The binder covered a broad, chemically mixed surface on its target, an NTF2 fold immunity protein domain-containing protein. At one end, target helices offered hydrophobic side chains bordered by aspartates. In the middle, a long, mostly looping stretch exposed backbone groups and acidic side chains, and at the other end lay strands and the target's C-terminus.

Target sequence: MELNIQEAVAVLKKFIIAMNKWEVYYHTLTMEYVDKGEYEKLAPLDAKKGEELNAIFNTYCTLKERKYGRQAALDTQYPPEYSPDEEILATEVLKKNKITIETQEHSVMKYRYRYTLHYKNKEWRIDKKEVYRRRNDKWEKLSL

Starting design, a 63-residue minibinder: DLADLILYFGRRRSKRLKSPEGREIFKAVVKIIPSSNIKTRKELRRAILILQSVVNILRHEDI

Predicted structure:
């Protein structure tokens, strides 16, 4: 396995860990405010939530407008979408500056994902995510 | 107002969805939840968790 591939896998793993921490923290805090009836704190929380999410995307993802998805919605869920136990299944080199990484997540849904990463300015960045649809034997676009 | 909070959470979450069809389905789900007379913090919590699950399922479906 080439050195560049391992760097790309490391970027994806770091993104997954960062997203997991962000999601667990803000889900927990949101539910705490709901449980305590402190609803006035929800809107200010969204501002901080958005700043931290944008910092994660600016660190690990290609710099482009994403009209739908996590950055647009600023939502969190439990169980979190990203978990450190997401397993790397395979890598494929499309070009010297583009690879895909296939993963298996371990929720009850058992989704299989494929991430496309770009190499530019001496770093790998995640550009898009896809989900495998077993029924059609196709990869479908999914937001990050 | 608890119903207003559900609309707020629903409006934000619909932005996870790329397709107009998925967004319309989700909007219909959101409208049903307020009509269930959410009166307690536990009911609000449950509604929020339901919206999380529904949007996640819809975003993974090819609709």

The binder lay across this surface mainly with its first and third helices. All structures and binding effects described here were predicted by computation, and none was measured in an experiment. Each mutant was made from, and compared with, the best design up to that point, called the working design. Replacements were always in the binder.

## Mutant 1: positions 41 and 60

Arg41Leu + His60Trp changed both ends of helix 3. Arg41 had rested against target Lys36 and Gly37. His60 had touched target Tyr111 and Leu142 and hydrogen-bonded to Tyr113 and, through its backbone, Arg133. The mutant scored far below the starting design and was dropped. No reliable binding arrangement emerged, so the cause was uncertain, though tryptophan may have been too bulky for the histidine's site.

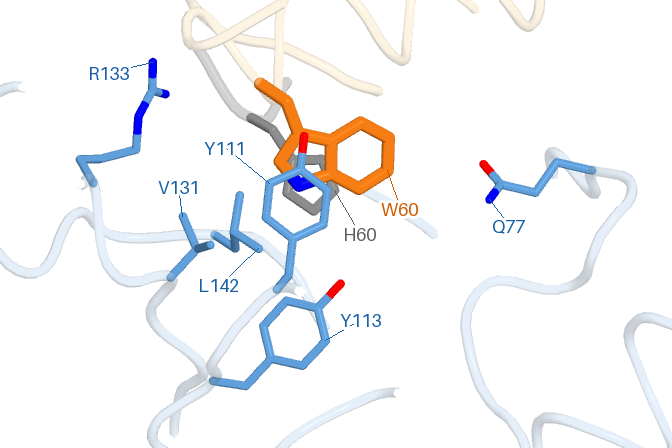
His60Trp near target Tyr111, Tyr113 and Leu142, with the old side chain gray, the new one orange and target residues blue, as in the other close-ups. These views use one predicted model apiece and draw its polar contacts as dashes; the description keeps to bonds found in a majority of the models.

## Mutant 2: positions 44, 52 and 59

Leu44Asp + Gln52Glu + Arg59Glu put acids along helix 3. Leu44 had contacted target Val34 and Tyr39, Gln52 had hydrogen-bonded to target His27 and the central loop's backbone, and Arg59 had formed a salt bridge with target Glu81. The combination was predicted to diminish binding greatly and was discarded. The binder could not be placed with confidence. Plausibly, Asp44 brought charge onto a hydrophobic patch while Glu59 turned attraction into repulsion.

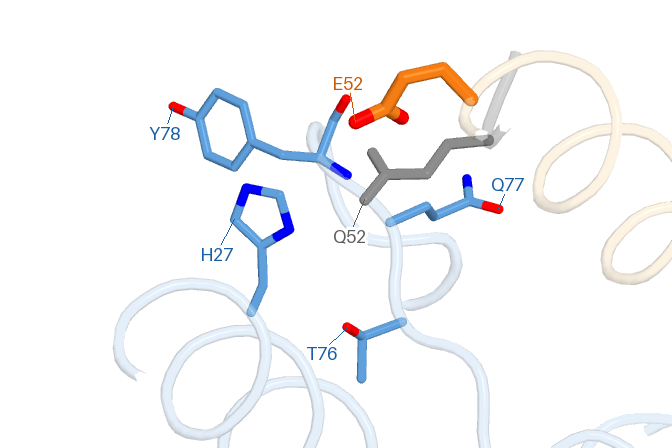
Gln52Glu near target His27, Gln77 and Tyr78, with the mutant overlaid on the earlier design's pose.

## Mutant 3: positions 15, 17 and 41

Next came Lys15Arg + Leu17Lys + Arg41Lys. Lys15, in helix 1, had lain against target Ala72 and Ala73 and shared a backbone hydrogen bond with Gly69. Leu17, in the following loop, had grazed target Tyr68, and Arg41 had met target Lys36 and Gly37. This mutant came out far behind in the prediction and was not kept. With no dependable complex to inspect, the loss went unexplained, even though two of the replacements preserved charge.

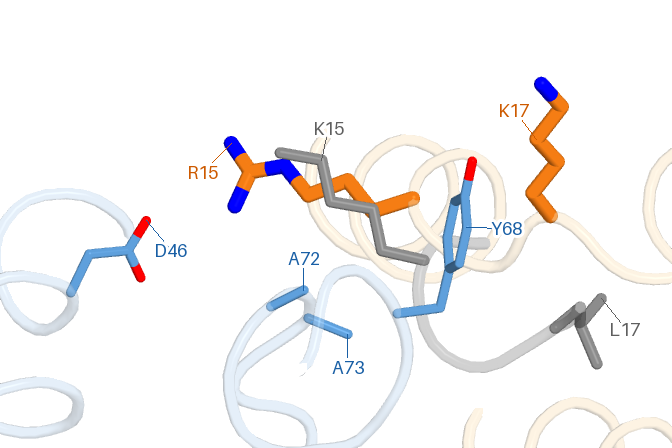
Lys15Arg and Leu17Lys with target Tyr68, Ala72 and Ala73.

## Mutant 4: positions 16, 59 and 60

Arg16Lys + Arg59Asn + His60Phe involved both contacting helices. Arg16, in helix 1, had formed salt bridges with target Asp75 and Glu81. Arg59 had engaged target Glu81, Leu142 and Ser143, and His60 had hydrogen-bonded to target Tyr113. The change was computed to be unfavorable, so the starting design stayed. Lys16 retained both salt bridges, but Asn59 made only glancing contact, and Phe60 packed without the Tyr113 bond. Those lost polar contacts probably contributed.

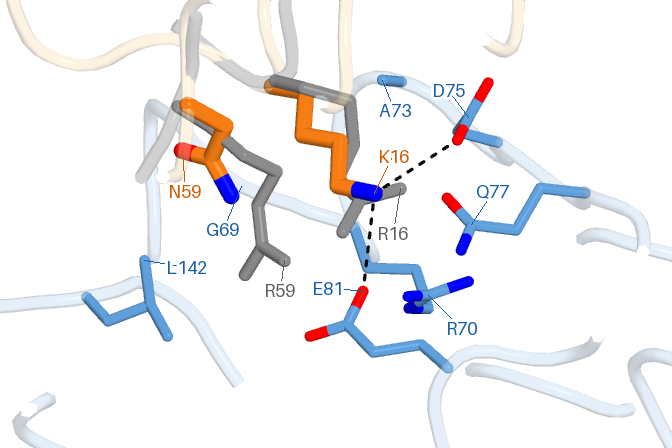
Arg16Lys and Arg59Asn with target Asp75, Glu81 and Leu142.

## Mutant 5: positions 2 and 52

Leu2Phe + Gln52Glu altered the start of helix 1, where Leu2 had touched target Tyr39, and the middle of helix 3, where Gln52 had hydrogen-bonded to target His27 and the backbones of Thr76 and Tyr78. The pair was predicted to boost binding, and this mutant became the working design.

Phe2 still met target Tyr39. Glu52 lost the bond to target Thr76 but kept those to His27 and Tyr78, and now also packed against His27. Binder Arg13 lost its salt bridge to target Asp75. An aromatic partner for the tyrosine or a carboxylate beside the histidine could explain the gain, but their effects were not separated.

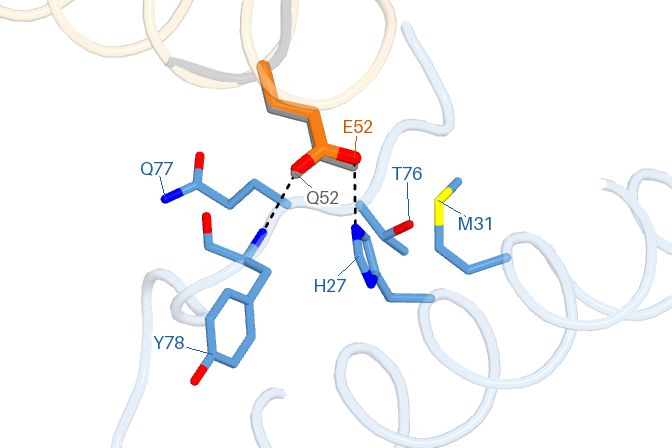
Gln52Glu with target His27, Thr76, Gln77 and Tyr78.

## Mutant 6: positions 5, 18 and 62

Leu5Val + Lys18Arg + Asp62Glu made conservative exchanges. Leu5, in helix 1, had contacted target Tyr39. Loop residue Lys18 had rested on target Tyr68 near the like-charged Lys141, and Asp62, in the tail, had brushed target Arg133. The mutant scored above the working design and replaced it, with all three replacements carried forward.

Val5 and Arg18 kept their tyrosine contacts, and the Glu62 backbone hydrogen-bonded to target Arg133. That new bond may have helped, as may the loss of the close approach between position 18 and target Lys141.

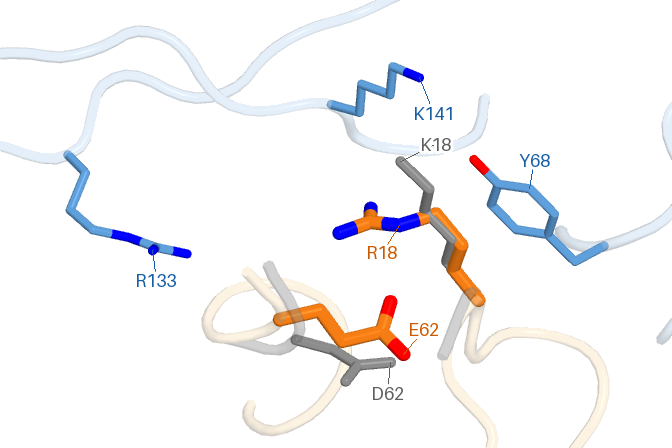
Lys18Arg and Asp62Glu with target Tyr68, Arg133 and Lys141.

## Mutant 7: positions 12, 18 and 59

Arg12Pro + Arg18Gln + Arg59Leu removed three positive charges. Arg12 had touched target Leu74 and hydrogen-bonded to the Ala73 backbone, Arg18 had lain on target Tyr68, and Arg59 had paired with target Glu81. The set was computed to be strongly unfavorable and was rejected. No trustworthy complex resulted. Proline, which lacks a backbone amide hydrogen, may have disrupted helix 1, and leucine could not supply a salt bridge.

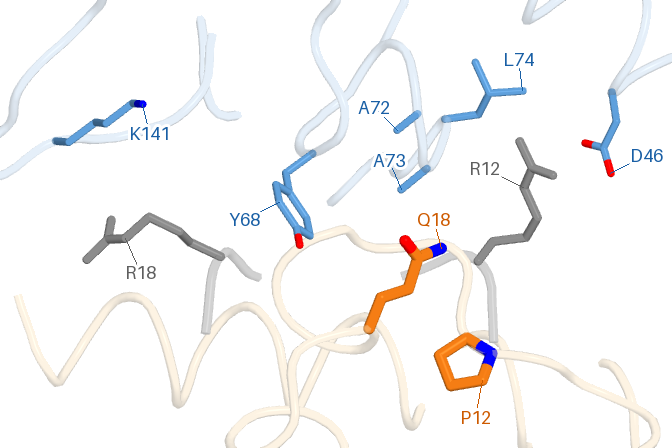
Arg12Pro and Arg18Gln with target Tyr68, Ala73 and Leu74.

## Mutant 8: positions 13 and 52

Arg13Gly + Glu52Asp shortened side chains facing the central loop. Arg13 had contacted target Asp75 and the Thr76 backbone, while Glu52 had engaged target His27, Gln77 and Tyr78. In the prediction, this mutant came out far behind the working design, which was retained. Neither new residue held a steady contact, and binder Phe2 lost target Tyr39. Aspartate was probably too short despite its matching charge, and glycine may have loosened helix 1.

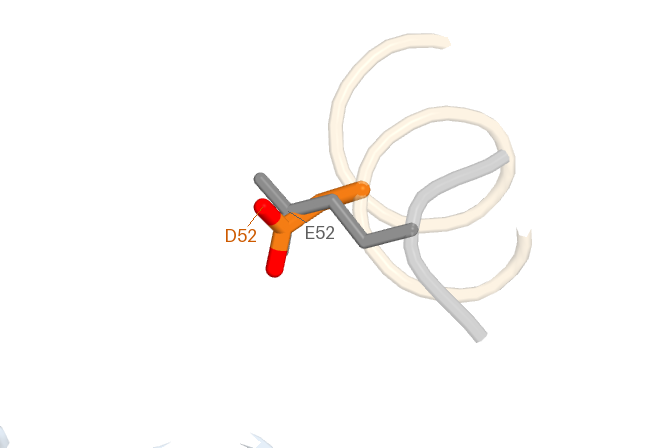
Glu52Asp, with the earlier binder overlaid on the new pose and no target residue near enough to draw.

## Mutant 9: positions 5, 16 and 52

Val5Pro + Arg16Gln + Glu52Arg followed. Val5 had touched target Tyr39, Arg16 had bridged target Asp75 and Glu81, and Glu52 had bonded to target His27 and Tyr78. The mutant scored below the working design and was set aside. Pro5 kept its contact, and Arg52 hydrogen-bonded to target His27, Thr30 and Thr76. Gln16 bonded to target Asp75 and the Arg70 backbone, but these neutral hydrogen bonds may not have made up for its missing salt bridges.

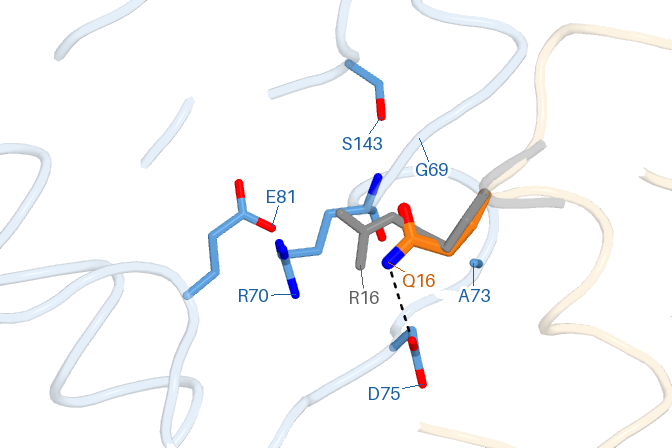
Arg16Gln with target Arg70, Asp75 and Glu81.

## Mutant 10: positions 12 and 63

Arg12Lys + Ile63Val changed an arginine lying against target Ala73 and Leu74, and the last residue, which had skimmed target Arg133. The mutant scored about level with the working design and was not adopted. Lys12 gave up the arginine's contacts for a salt bridge with target Asp46, and Val63 only grazed target Glu140. The exchange at position 12 appeared roughly even.

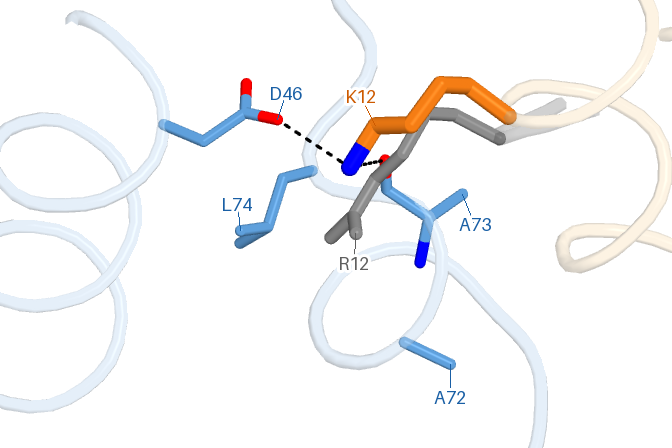
Arg12Lys with target Asp46, Ala73 and Leu74.

## Mutant 11: positions 5, 16 and 18

In Val5Gln + Arg16Phe + Arg18Gln, the old residues had contacted, respectively, target Tyr39, the Asp75 and Glu81 pair, and Tyr68. Together the replacements were predicted to diminish binding sharply, and none was kept. The binder's placement became uncertain. One likely problem was phenylalanine, which offered a bulky, uncharged ring where the target presented carboxylates.

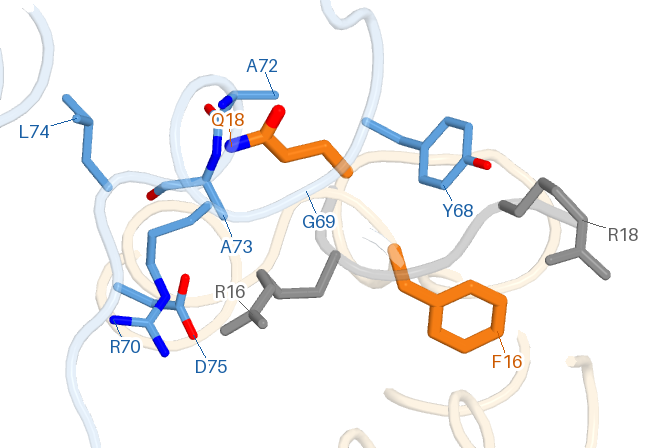
Arg16Phe and Arg18Gln near target Tyr68, Arg70 and Asp75, with the mutant overlaid on the earlier design's pose.

## Mutant 12: positions 12, 18 and 62

Arg12Lys + Arg18Pro + Glu62Gln came next. Arg12 had met target Ala73 and Leu74, Arg18 had rested on target Tyr68, and the Glu62 backbone had bonded to target Arg133. The effect was computed to be about neutral, and the working design stood. Lys12 again paired with target Asp46, Pro18 still touched target Tyr68, and Gln62 bonded to the target Lys141 backbone. This suggested that position 18 could serve through packing without a positive charge.

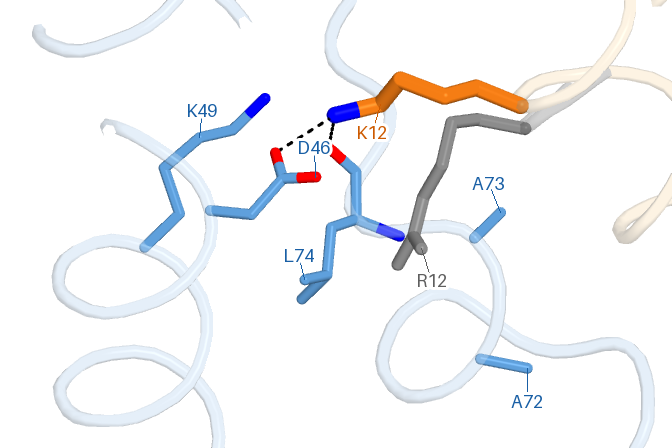
Arg12Lys with target Asp46, Lys49 and Ala73.

## Mutant 13: positions 9 and 61

Phe9His + Glu61Thr replaced a helix 1 ring nestled against target Thr30, Val34 and Leu42, and a helix 3 residue that had scarcely reached target Arg133. The mutant came out behind in the prediction and was dropped. His9 only brushed target Thr30 and Leu42, while Thr61 remained marginal. The smaller, more polar ring at position 9 was the likelier cause, since it covered this largely hydrophobic patch poorly.

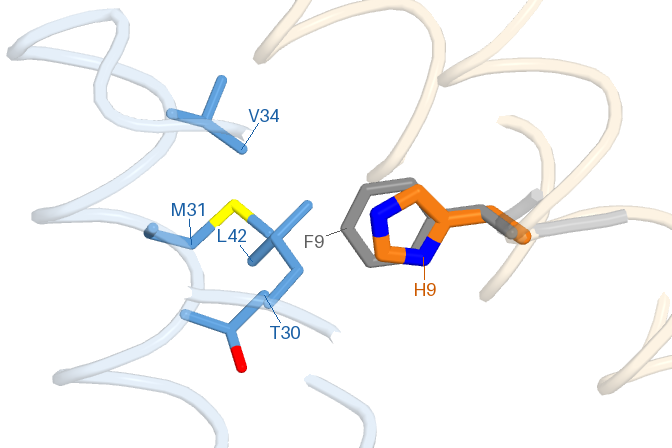
Phe9His with target Thr30, Val34 and Leu42.

## Mutant 14: positions 16 and 23

Arg16Glu + Arg23Phe reversed the charge that had faced target Asp75 and Glu81, and changed a helix 2 residue in faint contact with target Lys67 and Tyr68. It scored far below the working design and was discarded. Glu16 gained a salt bridge with target Arg70 but lost both original ones and sat near the like-charged Asp75. Phe23 made no lasting contact. The target's acids seemed to matter more here than its arginine.

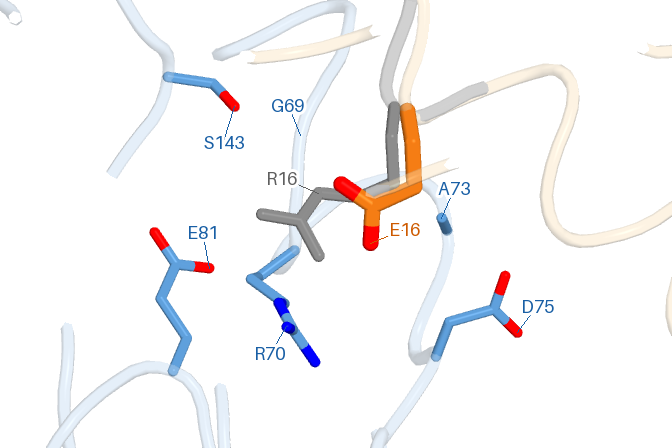
Arg16Glu with target Arg70, Asp75 and Glu81.

## Mutant 15: positions 12, 52 and 56

Arg12Leu + Glu52Tyr + Asn56Gln changed residues along the target's central loop. Arg12 had bonded to target Ala73 and Glu52 to target His27 and Tyr78, while Asn56, in helix 3, had touched target Gln77. Computed to be highly unfavorable, the mutant was not retained. It yielded no convincing complex, so crowding by Tyr52 and lost hydrogen bonding at position 12 remained only possibilities.

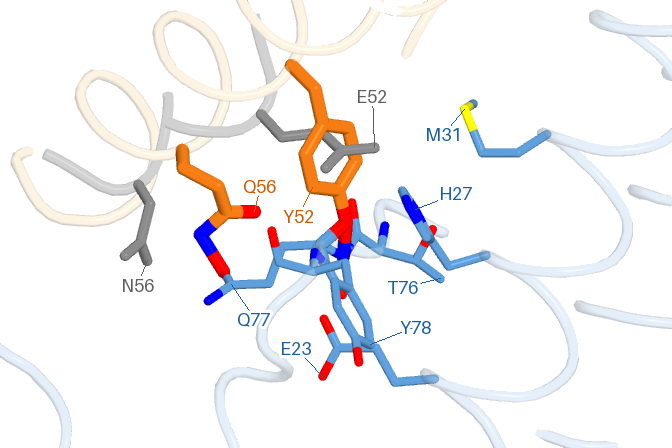
Glu52Tyr and Asn56Gln with target His27, Gln77 and Tyr78.

## Mutant 16: positions 5, 12 and 52

Val5Ile + Arg12Val + Glu52Thr affected, in order, contacts with target Tyr39, with Ala73 and Leu74, and with His27, Gln77 and Tyr78. The replacements were predicted to diminish binding and were left out. Ile5 kept its contact and Val12 touched target Asp75, but Thr52 retained only target Gln77. The short, branched side chains at 12 and 52 probably could not reach the former hydrogen-bond partners.

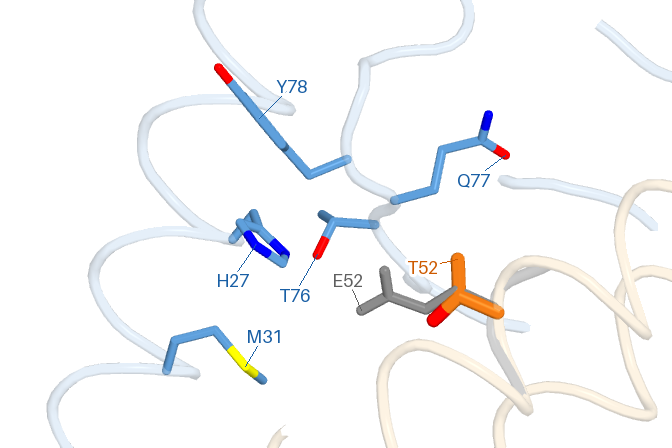
Glu52Thr with target His27, Gln77 and Tyr78.

## Mutant 17: positions 18, 23 and 49

Arg18Glu + Arg23His + Leu49Met altered the interface's margins. Arg18 had lain on target Tyr68, Arg23 had grazed target Lys67 and Tyr68, and Leu49, in helix 3, had brushed target His27 and Tyr78. The mutant scored below the working design, which stayed. Glu18 added a salt bridge with target Lys141, Met49 settled against target Tyr78, and His23 had no stable partner. These contacts did not explain the decline.

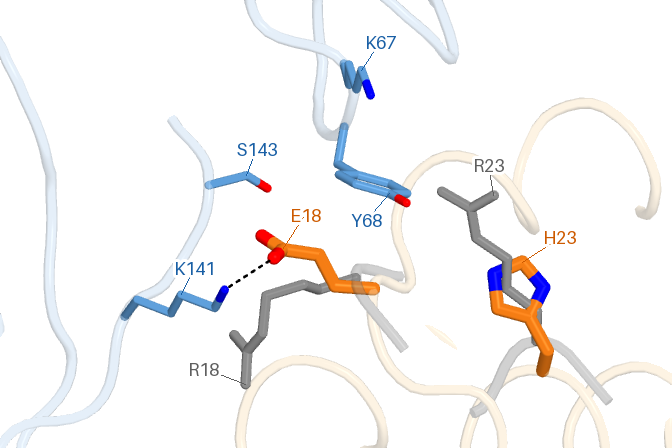
Arg18Glu and Arg23His with target Lys67, Tyr68 and Lys141.

## Mutant 18: positions 15, 52 and 60

In Lys15Met + Glu52Asp + His60Met, Lys15 had contacted target Gly69, Ala72 and Ala73, Glu52 had bonded to target His27 and Tyr78, and His60 to target Tyr113. The prediction had this mutant coming out behind, and it was set aside. Both methionines preserved the earlier packing, but Met60 lacked the Tyr113 bond and Asp52 hardly reached the target. As in mutant 8, aspartate looked too short.

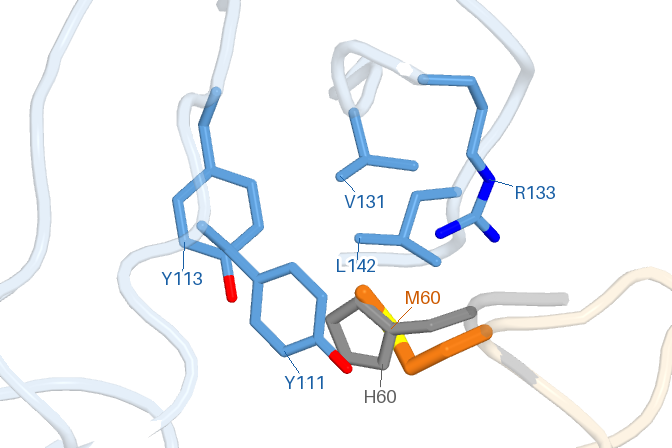
His60Met with target Tyr111, Tyr113, Val131 and Leu142.

## Mutant 19: positions 2 and 48

Phe2Met + Ile48Glu changed the ring touching target Tyr39 and a helix 3 residue seated against target Met31 and Val34. The pair was predicted to diminish binding severely and was rejected. No well-defined binding position was found. The likeliest reason was the cost of pressing a charged glutamate against hydrophobic side chains, although Met2 could have contributed.

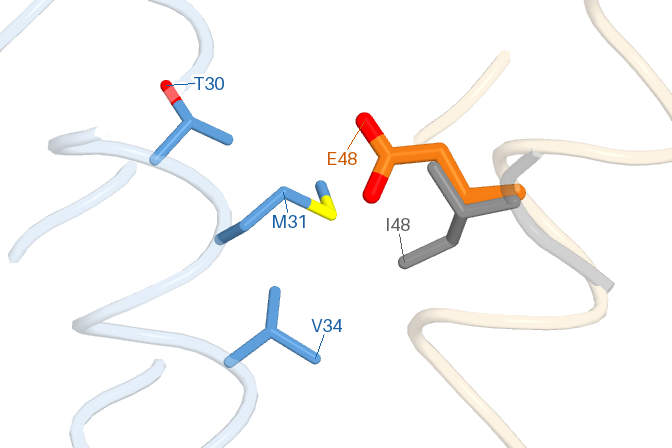
Ile48Glu near target Thr30, Met31 and Val34, with the mutant overlaid on the earlier design's pose.

## The resulting design and the target's preferences

The best design was mutant 6, which carried Leu2Phe + Leu5Val + Lys18Arg + Gln52Glu + Asp62Glu and came out far ahead of the starting design in the prediction, with a confidently modelled interface.

Final sequence: DFADVILYFGRRRSKRLRSPEGREIFKAVVKIIPSSNIKTRKELRRAILILESVVNILRHEEI

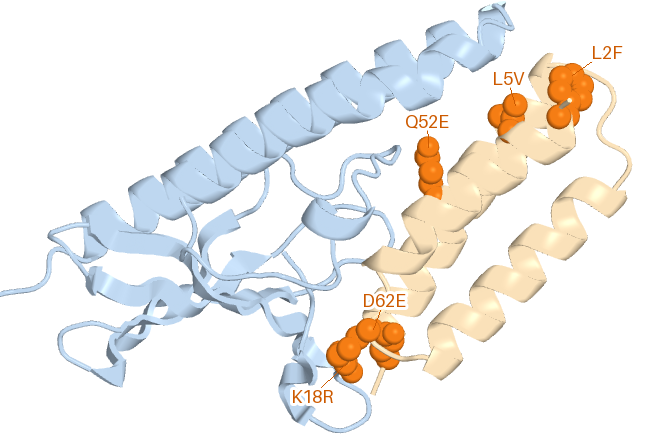
The whole final complex, with the target pale blue, the binder pale orange and side chains that differ from the start as orange spheres.

No replacement was tested alone, so preferences at single positions remained inferences. Over the target's helical patch of Met31, Val34, Tyr39 and Leu42, the predictions favored hydrophobic binder residues: phenylalanine at 2 and 9, and aliphatic side chains at 5, 44 and 48.

In the middle, they favored arginine at binder positions 16 and 59 facing the acidic patch of target Asp75 and Glu81, with binder Arg13 reaching the loop backbone. Position 12 accepted arginine or lysine. Position 52 did best with glutamate, long enough to bond to both target His27 and the Tyr78 backbone. At the strands, binder His60 combined packing with a hydrogen bond to target Tyr113 that phenylalanine and methionine did not make. Loop positions 18 and 62 allowed some variation.

The predictions disfavored designs that put acids on the hydrophobic patch, removed or reversed the charge at 16 or 59, placed shorter or much bulkier side chains at 52, or introduced proline or glycine into helix 1.